# A minibinder against LolD

The surface this binder covers on LolD, the ATP-binding protein of the bacterial lipoprotein-releasing system, spans helices, a strand and loops, mixing hydrophobic side chains with charged ones. The binder, a 68-residue chain, meets it with its first and third helices and nearby residues.

Target sequence: MQPEHATPAAGELAPAGSQPARVRARAADLSAPAPAVPVAVADVRKVYDSAGHQVIALDGVSLTIEQGSFTAIMGASGSGKSTLMHLIGGLTRPTSGRILVEGHNLGAMTDHKRTLFRRRRLGIIFQEYNLLPTLTAAENVALPLLLDGRPLSDYLARVAELLTTVHLEHRMHHRPDALSGGEQQRVAIARALLNDPAIVLADEPTGNLDSKQSIEIWRLMQRIAREQNKTIVMVTHEAPGAAHADRVVILKDGKVVGTLEPKGSGDAALVATGYQELAG

Starting binder: MKKILKSIFELFEFYFDDKQVREFKRAIKEAGDDEEPYDDAILNFIDRFRKKNKDDDDDDDEEEEEEE

Co-folded model of the target and the binder:
């Protein structure tokens, strides 16, 4: 008679999967847009077929991301963190489960609608900066709205404001080949904010930066989340970076194995120790 | 050069659908891998897309089909 603590997974946590779905039940639903948590992930599974072999990248992930929070998703290579970010970013669909961003079920959208949603409601920061070399910093910042058919002149003041926020107002006319890696990432951060996104997604945003520049980027992201009430999700394997987040979700083998709450302290040791205890 | 192309493709995969990304990759292949034709191919693709969006923005947005 040892049903719960020994093998509670036998309960098929499918009922638990319905509980995460109920956590998202306050989403505006289909009738009208209404405020919802920016991200609700309910019992998500992602399986890839590669050369006749299945790879389970995510195996029943549930979590929510609160408005205005800075959340890190931390895990080793192969943990599923990049897959989870791609799902939240609408770049791929879950095999099962649901992902709601601003109350919208991304898995139910057509490819075209997901693309428009990414362009209009999401911001992305890449490890490699991914700036267009033919565009100035200002033009790169404006890219999401330029692609949405809006002229740069409509947004010049906003572009300048964002470049000031990232401390690059004096480099706005430079092209990427005249910018350092840290400067390029600041342009990418400004770009991610231009369309007033529901979520900013950052994929290892400091992976190519030295430690001083990395700390500056993490602190900049903290300030943006706190002062502009922006919701930021960062995937990282770096404990110091994760320690700048409000909360750290730890992934291992496609599952959430726990959370840590550094509360923006920057306490890398707390995060590194907690990560080893939960994923080690 | 190939590394910068990979980052540009990754960026475009975020902002464009699969058909548009394939079209862009084809345009880059036809232009070659030297910097000047490369820059032109990027700018021409962006300009063509922006002109299409301005002229047919409602048609590229699947919501307009629901209003009809």
């Amino acid at each position: 008679m040892q049903p719960e603590h020994a093998t509670p997974a036998a309960g098929e946590l499918a009922p638990a999967g319905s509980q995460p779905a109920r956590v998202r039940a306050r989403a505006a639903d289909l009738s009208a847009p209404a405020p919802a948590v920016p991200v609700a992930v309910a019992d998500v599974r992602k399986v890839y077929d590669s050369a006749g072999h299945q790879v389970i990248a995510l195996d029943g992930v549930s979590l929510t991301i609160e408005q205005g929070s800075f959340t890190a998703i931390m895990g080793a290579s192969g943990s599923g963190k990049s897959t989870l970010m791609h799902l939240i970013g609408g770049l791929t669909r879950p095999t099962s489960g649901r992902i709601l961003v601003e109350g919208h079920n991304l898995g139910a959208m057509t490819d075209h609608k997901r693309t428009l949603f990414r362009r209009r409601r999401l911001g992305i920061i890449f490890q490699e900066y991914n700036l267009l070399p033919t565009l100035t910093a200002a033009e790169n910042v404006a890219l999401p709205l330029l692609l949405d058919g809006r002229p740069l002149s409509d947004y010049l003041a906003r572009v300048a404001e964002l470049l000031t926020t990232v401390h690059l107002e004096h480099r706005m006319h430079h092209r990427p080949d005249a910018l350092s890696g840290g400067e390029q990432q600041r342009v990418a951060i400004a770009r991610a904010l231009l369309n007033d996104p529901a979520i900013v997604l950052a994929d290892e945003p400091t992976g190519n930066l030295d430690s001083k520049q990395s700390i500056e980027i993490w602190r900049l992201m903290q300030r943006i989340a706190r002062e502009q009430n922006k919701t930021i999700v960062m995937v990282t394997h770096e404990a110091p970076g994760a320690a700048h987040a409000d909360r750290v979700v730890i992934l291992k083998d496609g599952k959430v194995v726990g959370t840590l709450e550094p509360k923006g302290s920057g306490d890398a040791a707390l995060v590194a120790t907690g990560y080893q205890e939960l994923a080690g | 050069m190939k590394k910068i192309l990979k980052s540009i493709f990754e960026l475009f995969e975020f902002y464009f659908d699969d058909k548009q990304v394939r079209e862009f990759k084809r345009a880059i292949k036809e232009a070659g891998d030297d910097e000047e034709p490369y820059d032109d191919a990027i700018l021409n693709f962006i300009d063509r897309f922006r002109k299409k969006n301005k002229d047919d923005d409602d048609d590229d947005d699947e919501e307009e089909e629901e209003e009809e």

Every structure and binding verdict here comes from computation, not measurement. Each candidate makes a set of swaps in the incumbent, the best design so far. All swaps are in the binder, and residues numbered above 68 belong to the target.

## The first helix and its neighbours

The binder's Leu11 lies against the target's Asn130 and Leu132, while Phe16 and Asn53 meet Leu147. Following L11A, F16M and N53F, how does the binder compare with the incumbent? It is predicted to bind far worse. The pose shifts, Ala11 loses Leu132 and Met16 loses Leu147, although Phe53 reaches Arg119 and Leu147. Lost hydrophobic contact is a plausible cause.

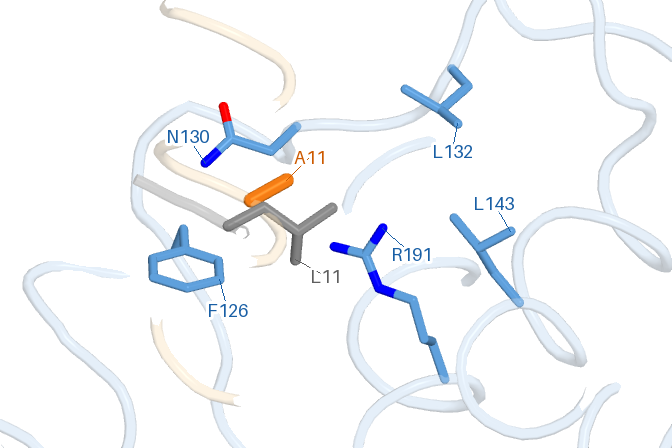
L11A near the target's Asn130 and Leu132, with the old side chain gray, the new one orange and target residues blue. Here and below, any dashes link polar atoms that lie close in one sampled model; the text counts only contacts that most of the models share.

Asp18 hydrogen-bonds through backbone to the like-charged Asp111, Arg50 rests on Leu146, and Asp60 has no steady partner. Do D18Y, R50A and D60E strengthen, weaken or preserve binding? They preserve it, by this prediction, and the incumbent stays. Tyr18 keeps the bond without the repulsion, while Ala50 only grazes the target. These effects may be small, or may cancel.

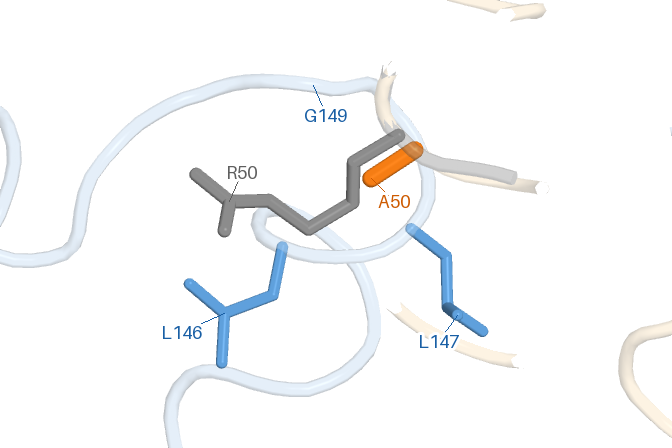
R50A beside the target's Leu146, Leu147 and Gly149.

At the first helix's end, Glu13 makes a backbone hydrogen bond to Arg118, Phe14 nestles among Leu91, Arg118, Leu122 and Ile124, and Tyr15 contacts Arg119, Pro144 and Leu147. Is binding preserved with E13R, F14L and Y15D? No, it is predicted to fall sharply. In a shifted pose, Arg13 sits near the like-charged Arg118, Leu14 misses Leu91, and Asp15 trades its packing for a salt bridge with Arg119. That bridge apparently cannot replace the aromatic rings.

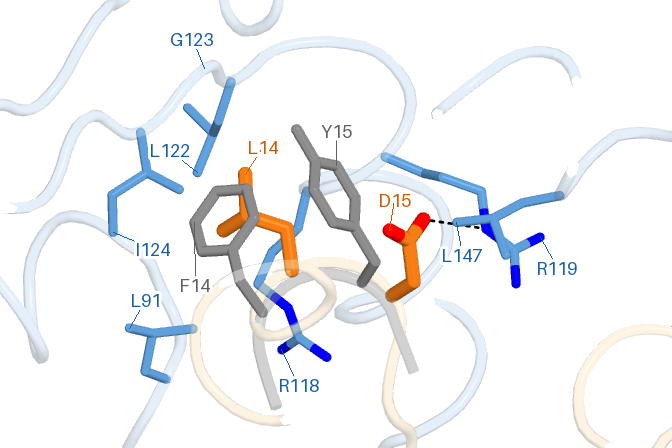
F14L and Y15D among the target's Leu91, Arg118, Arg119, Ile124 and Leu147.

How does a candidate carrying L11Q, F14I and Y15W compare, given that it replaces the leucine on Leu132 and both those rings? Its modelled binding is worse. The pose moves: Gln11 leaves Leu132 and hydrogen-bonds to Arg191, Ile14 loses Leu91 and Leu122, and Trp15 loses Pro144 while reaching Leu143. Shape seems to matter here as well as hydrophobicity.

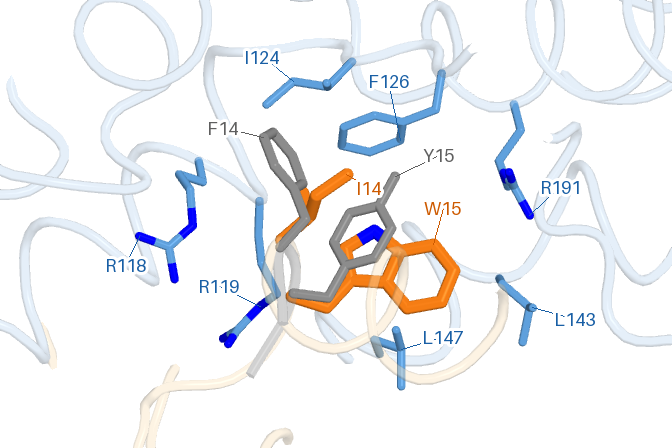
Y15W and F14I near the target's Arg118, Arg119, Ile124 and Leu143.

Phe49, in the third helix, leans on Leu147, while Asp61 has no lasting contact. What do F49M and D61P do when combined with L11Q, again at the Leu132 contact? The three greatly weaken predicted binding, and the complex cannot be modelled reliably. Disturbing two hydrophobic contacts at once may be too much.

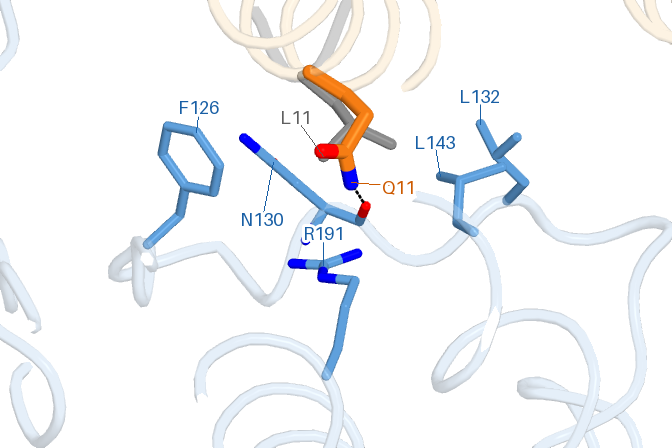
L11Q with the target's Asn130, Leu132 and Arg191.

## The polar rim

Glu13 bonds to Arg118, Asp17 sits on Thr115 near the like-charged Asp111, and Asp39 touches Thr134. Does binding survive E13R, D17S and D39N? Yes, it is essentially preserved in the model, and the incumbent remains. Arg13 keeps the backbone bond and adds Leu91, Ser17 hardly reaches the target, and Asn39 still meets Thr134. This tolerance suggests that E13R was not the main problem earlier.

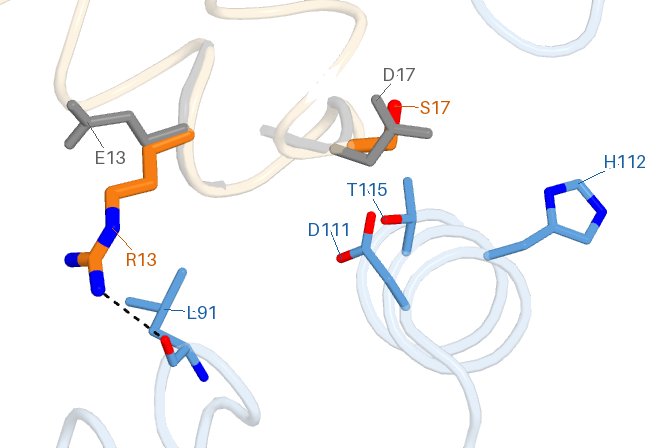
E13R and D17S near the target's Leu91, Asp111 and Thr115.

Ser7 touches Asn130 and hydrogen-bonds to it through backbone, Asp17 still lies near Asp111, and Glu63 has no regular partner. How does the binder fare after S7R, D17K and E63D? It is predicted to bind better, and all three swaps pass into the new incumbent. Arg7 keeps Asn130 and forms a salt bridge with Glu128, while Lys17 lies along His112 and Thr115. Positive charge probably suits these acidic edges, though neither swap is tested alone.

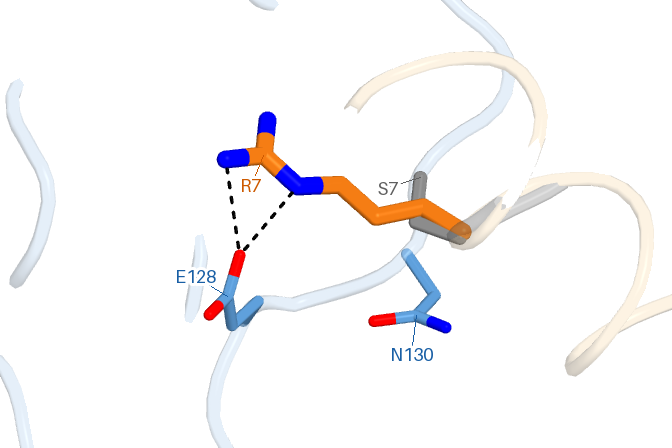
S7R beside the target's Glu128 and Asn130.

## Along the first helix

Leu11 now rests on Leu132, Glu13 bonds to Arg118, and Lys17 meets His112 and Thr115. Would you expect L11I, E13D and K17L to strengthen, weaken or preserve binding? They weaken it greatly, by this computed estimate. Asp13 and Leu17 keep their partners, but the pose shifts and Ile11 exchanges Leu132 for Phe126 and Arg191. Isoleucine's branching near the backbone may fit poorly, and the lost charge at 17 could contribute.

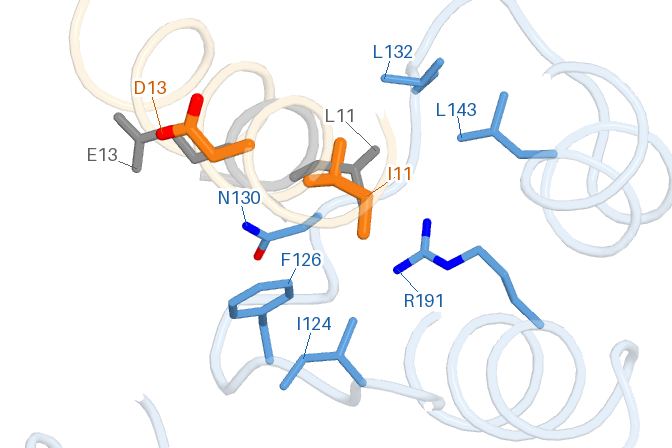
L11I and E13D near the target's Phe126, Leu132 and Arg191.

Ile8, Leu11 and Phe12 all converge on Leu132. Is binding preserved in the I8A, L11N and F12L variant? No, the prediction is far worse, with no dependable placement of the binder. Smaller or more polar side chains probably leave Leu132 poorly covered.

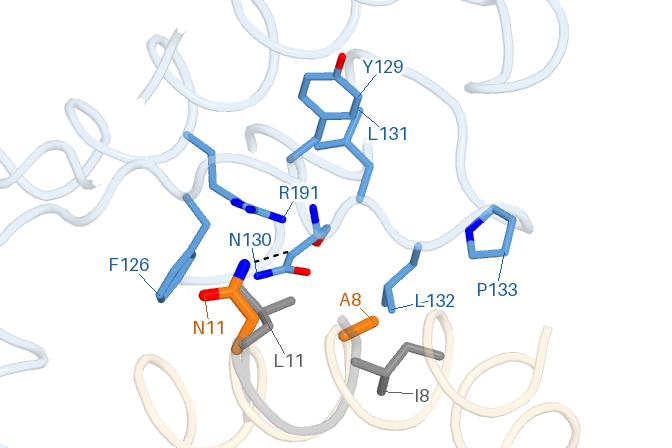
L11N and I8A near the target's Asn130, Leu132 and Pro133.

Arg7 pairs with Glu128, Glu13 bonds to Arg118, and Phe14 fills the pocket by Leu122 and Ile124. Where do R7L, E13V and F14D leave the binder relative to the incumbent? Far behind in predicted binding, and with an uncertain pose. Leucine cannot form the salt bridge, and aspartate is probably costly in a largely hydrophobic pocket.

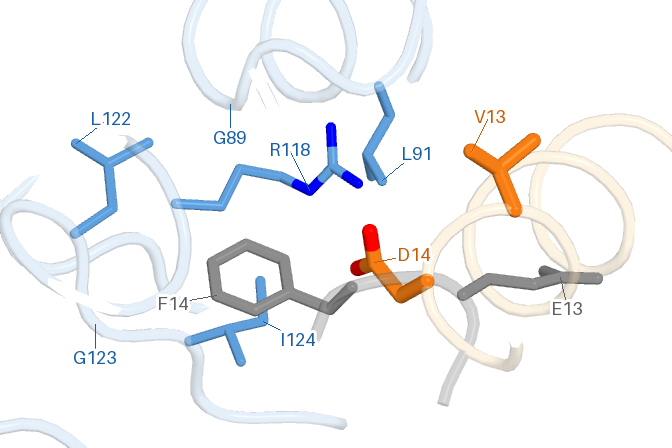
F14D and E13V, laid onto the earlier design's pose, near the target's Leu91, Arg118 and Ile124.

Glu10 hydrogen-bonds to Asn130, Phe12 covers Leu132, and Asn53 only brushes the region around Asp148. What is your estimate for E10R, F12Q and N53S? Computed binding weakens sharply, and no trustworthy complex emerges. Losing the ring at 12 is one suspect, but the charge reversal at 10 cannot be excluded.

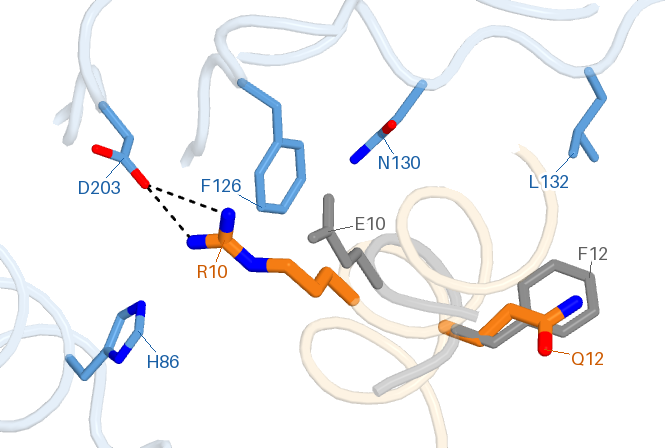
E10R and F12Q near the target's Phe126, Asn130 and Leu132.

## The loops and the third helix

Lys17 lies along His112 and Thr115, Asp18 bonds to Asp111, and Arg50 now hydrogen-bonds to the backbone of Leu146 and Arg150. Does binding hold with K17P, D18F and R50A? No, it is predicted to drop. Phe18 keeps its bond, but Pro17 loses His112 and Ala50 gives up its hydrogen bonds. Since R50A was tolerated in an earlier combination, the stiff, uncharged proline may matter more.

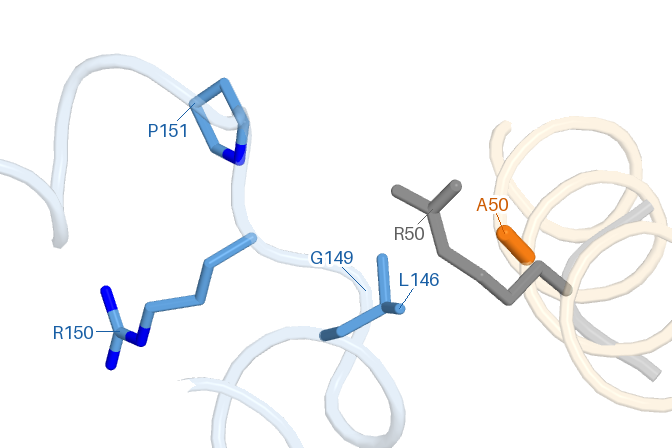
R50A beside the target's Leu146, Gly149 and Arg150.

Phe16 and Phe49 both touch Leu147; the former also bonds to Arg118, and the latter now reaches Arg119. Asp59 has no stable partner. How does the binder compare following F16H, F49H and D59N? It is expected to bind far worse. His16 keeps Leu147 but loses its bond, and His49 holds no steady contact. Polar rings seem a poor match for this leucine.

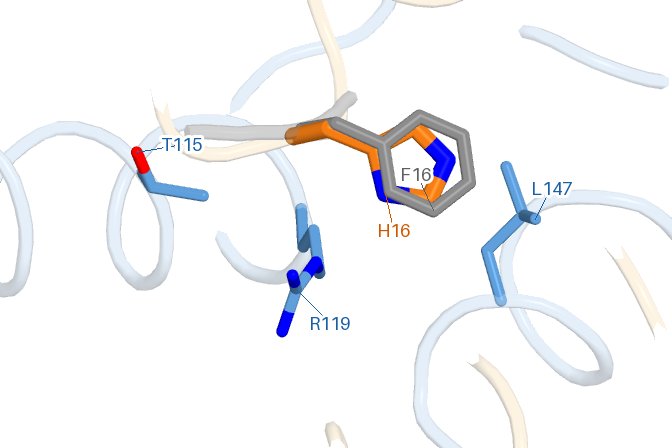
F16H near the target's Thr115, Arg119 and Leu147.

With Lys17 on His112 and Thr115, Asp18 at Asp111, and Phe49 on Arg119 and Leu147, do K17Y, D18F and F49G strengthen, weaken or preserve binding? They weaken it greatly, according to the model. Tyr17 gains Leu116 and a hydrogen bond to His112, but Phe18 disengages and Gly49 scarcely reaches Leu147. Glycine removes a hydrophobic contact and may also loosen the helix.

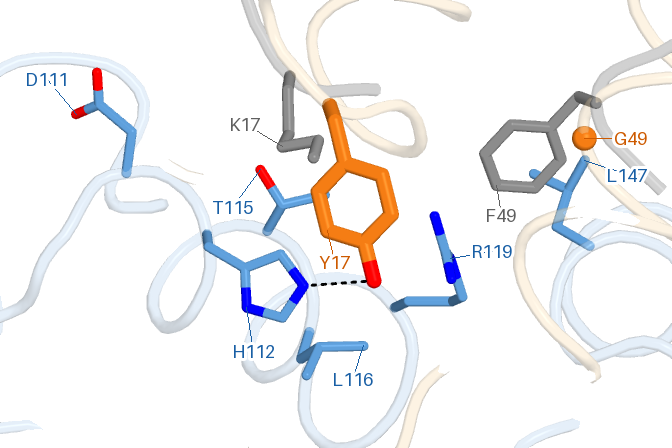
K17Y and F49G near the target's His112, Leu116 and Leu147.

Phe16 contacts Leu147 and Arg118, Lys17 meets His112 and Thr115, and Glu62 has no consistent partner. Is binding preserved with F16V, K17R and E62D? It is preserved and improved in the prediction, so this candidate becomes the incumbent. Val16 keeps Leu147 without the Arg118 bond, and Arg17 keeps lysine's partners. Elsewhere Phe12 gains Leu147 and Ile46 gains Leu143, while Arg50 loses Leu146. The smaller valine may let its neighbours settle closer, but the contacts do not single out a cause.

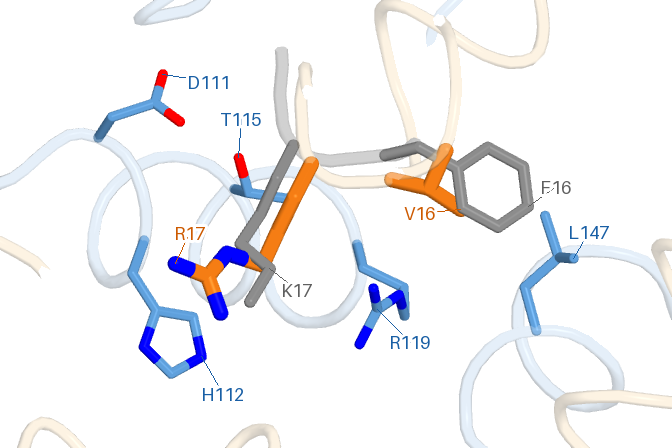
F16V and K17R near the target's His112, Thr115 and Leu147.

## The whole interface

That candidate is the best overall, with a confidently modelled interface and better predicted binding than the start. It carries S7R, F16V, D17R, E62D and E63D.

Final binder: MKKILKRIFELFEFYVRDKQVREFKRAIKEAGDDEEPYDDAILNFIDRFRKKNKDDDDDDDDDEEEEE

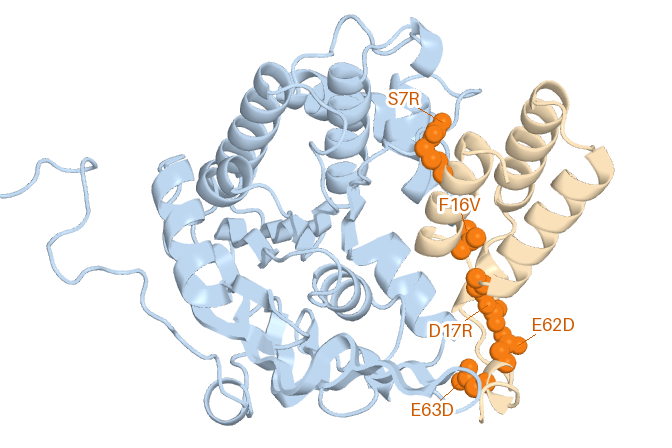
The final complex, with the target pale blue, the binder pale orange and side chains that differ from the start as orange spheres.

Because swaps came in groups, preferences at single positions are inferences. The predictions favor a hydrophobic core on the binder: Ile8, Leu11 and Phe12 around the target's Leu132, Phe14 in the pocket by Leu122 and Ile124, Tyr15 between Arg119 and Pro144, and Phe49 on Leu147. Every candidate that altered one of these lost predicted binding, even when the replacement was similar.

At the rim, the predictions favor arginine at binder position 7, facing the target's Glu128, and lysine or arginine at 17, by His112 and Thr115. A compact hydrophobic side chain suits 16, and positions 13, 18, 39 and 50 tolerate some change. They argue against shrinking the core side chains or making them polar, even in exchange for a new hydrogen bond or salt bridge.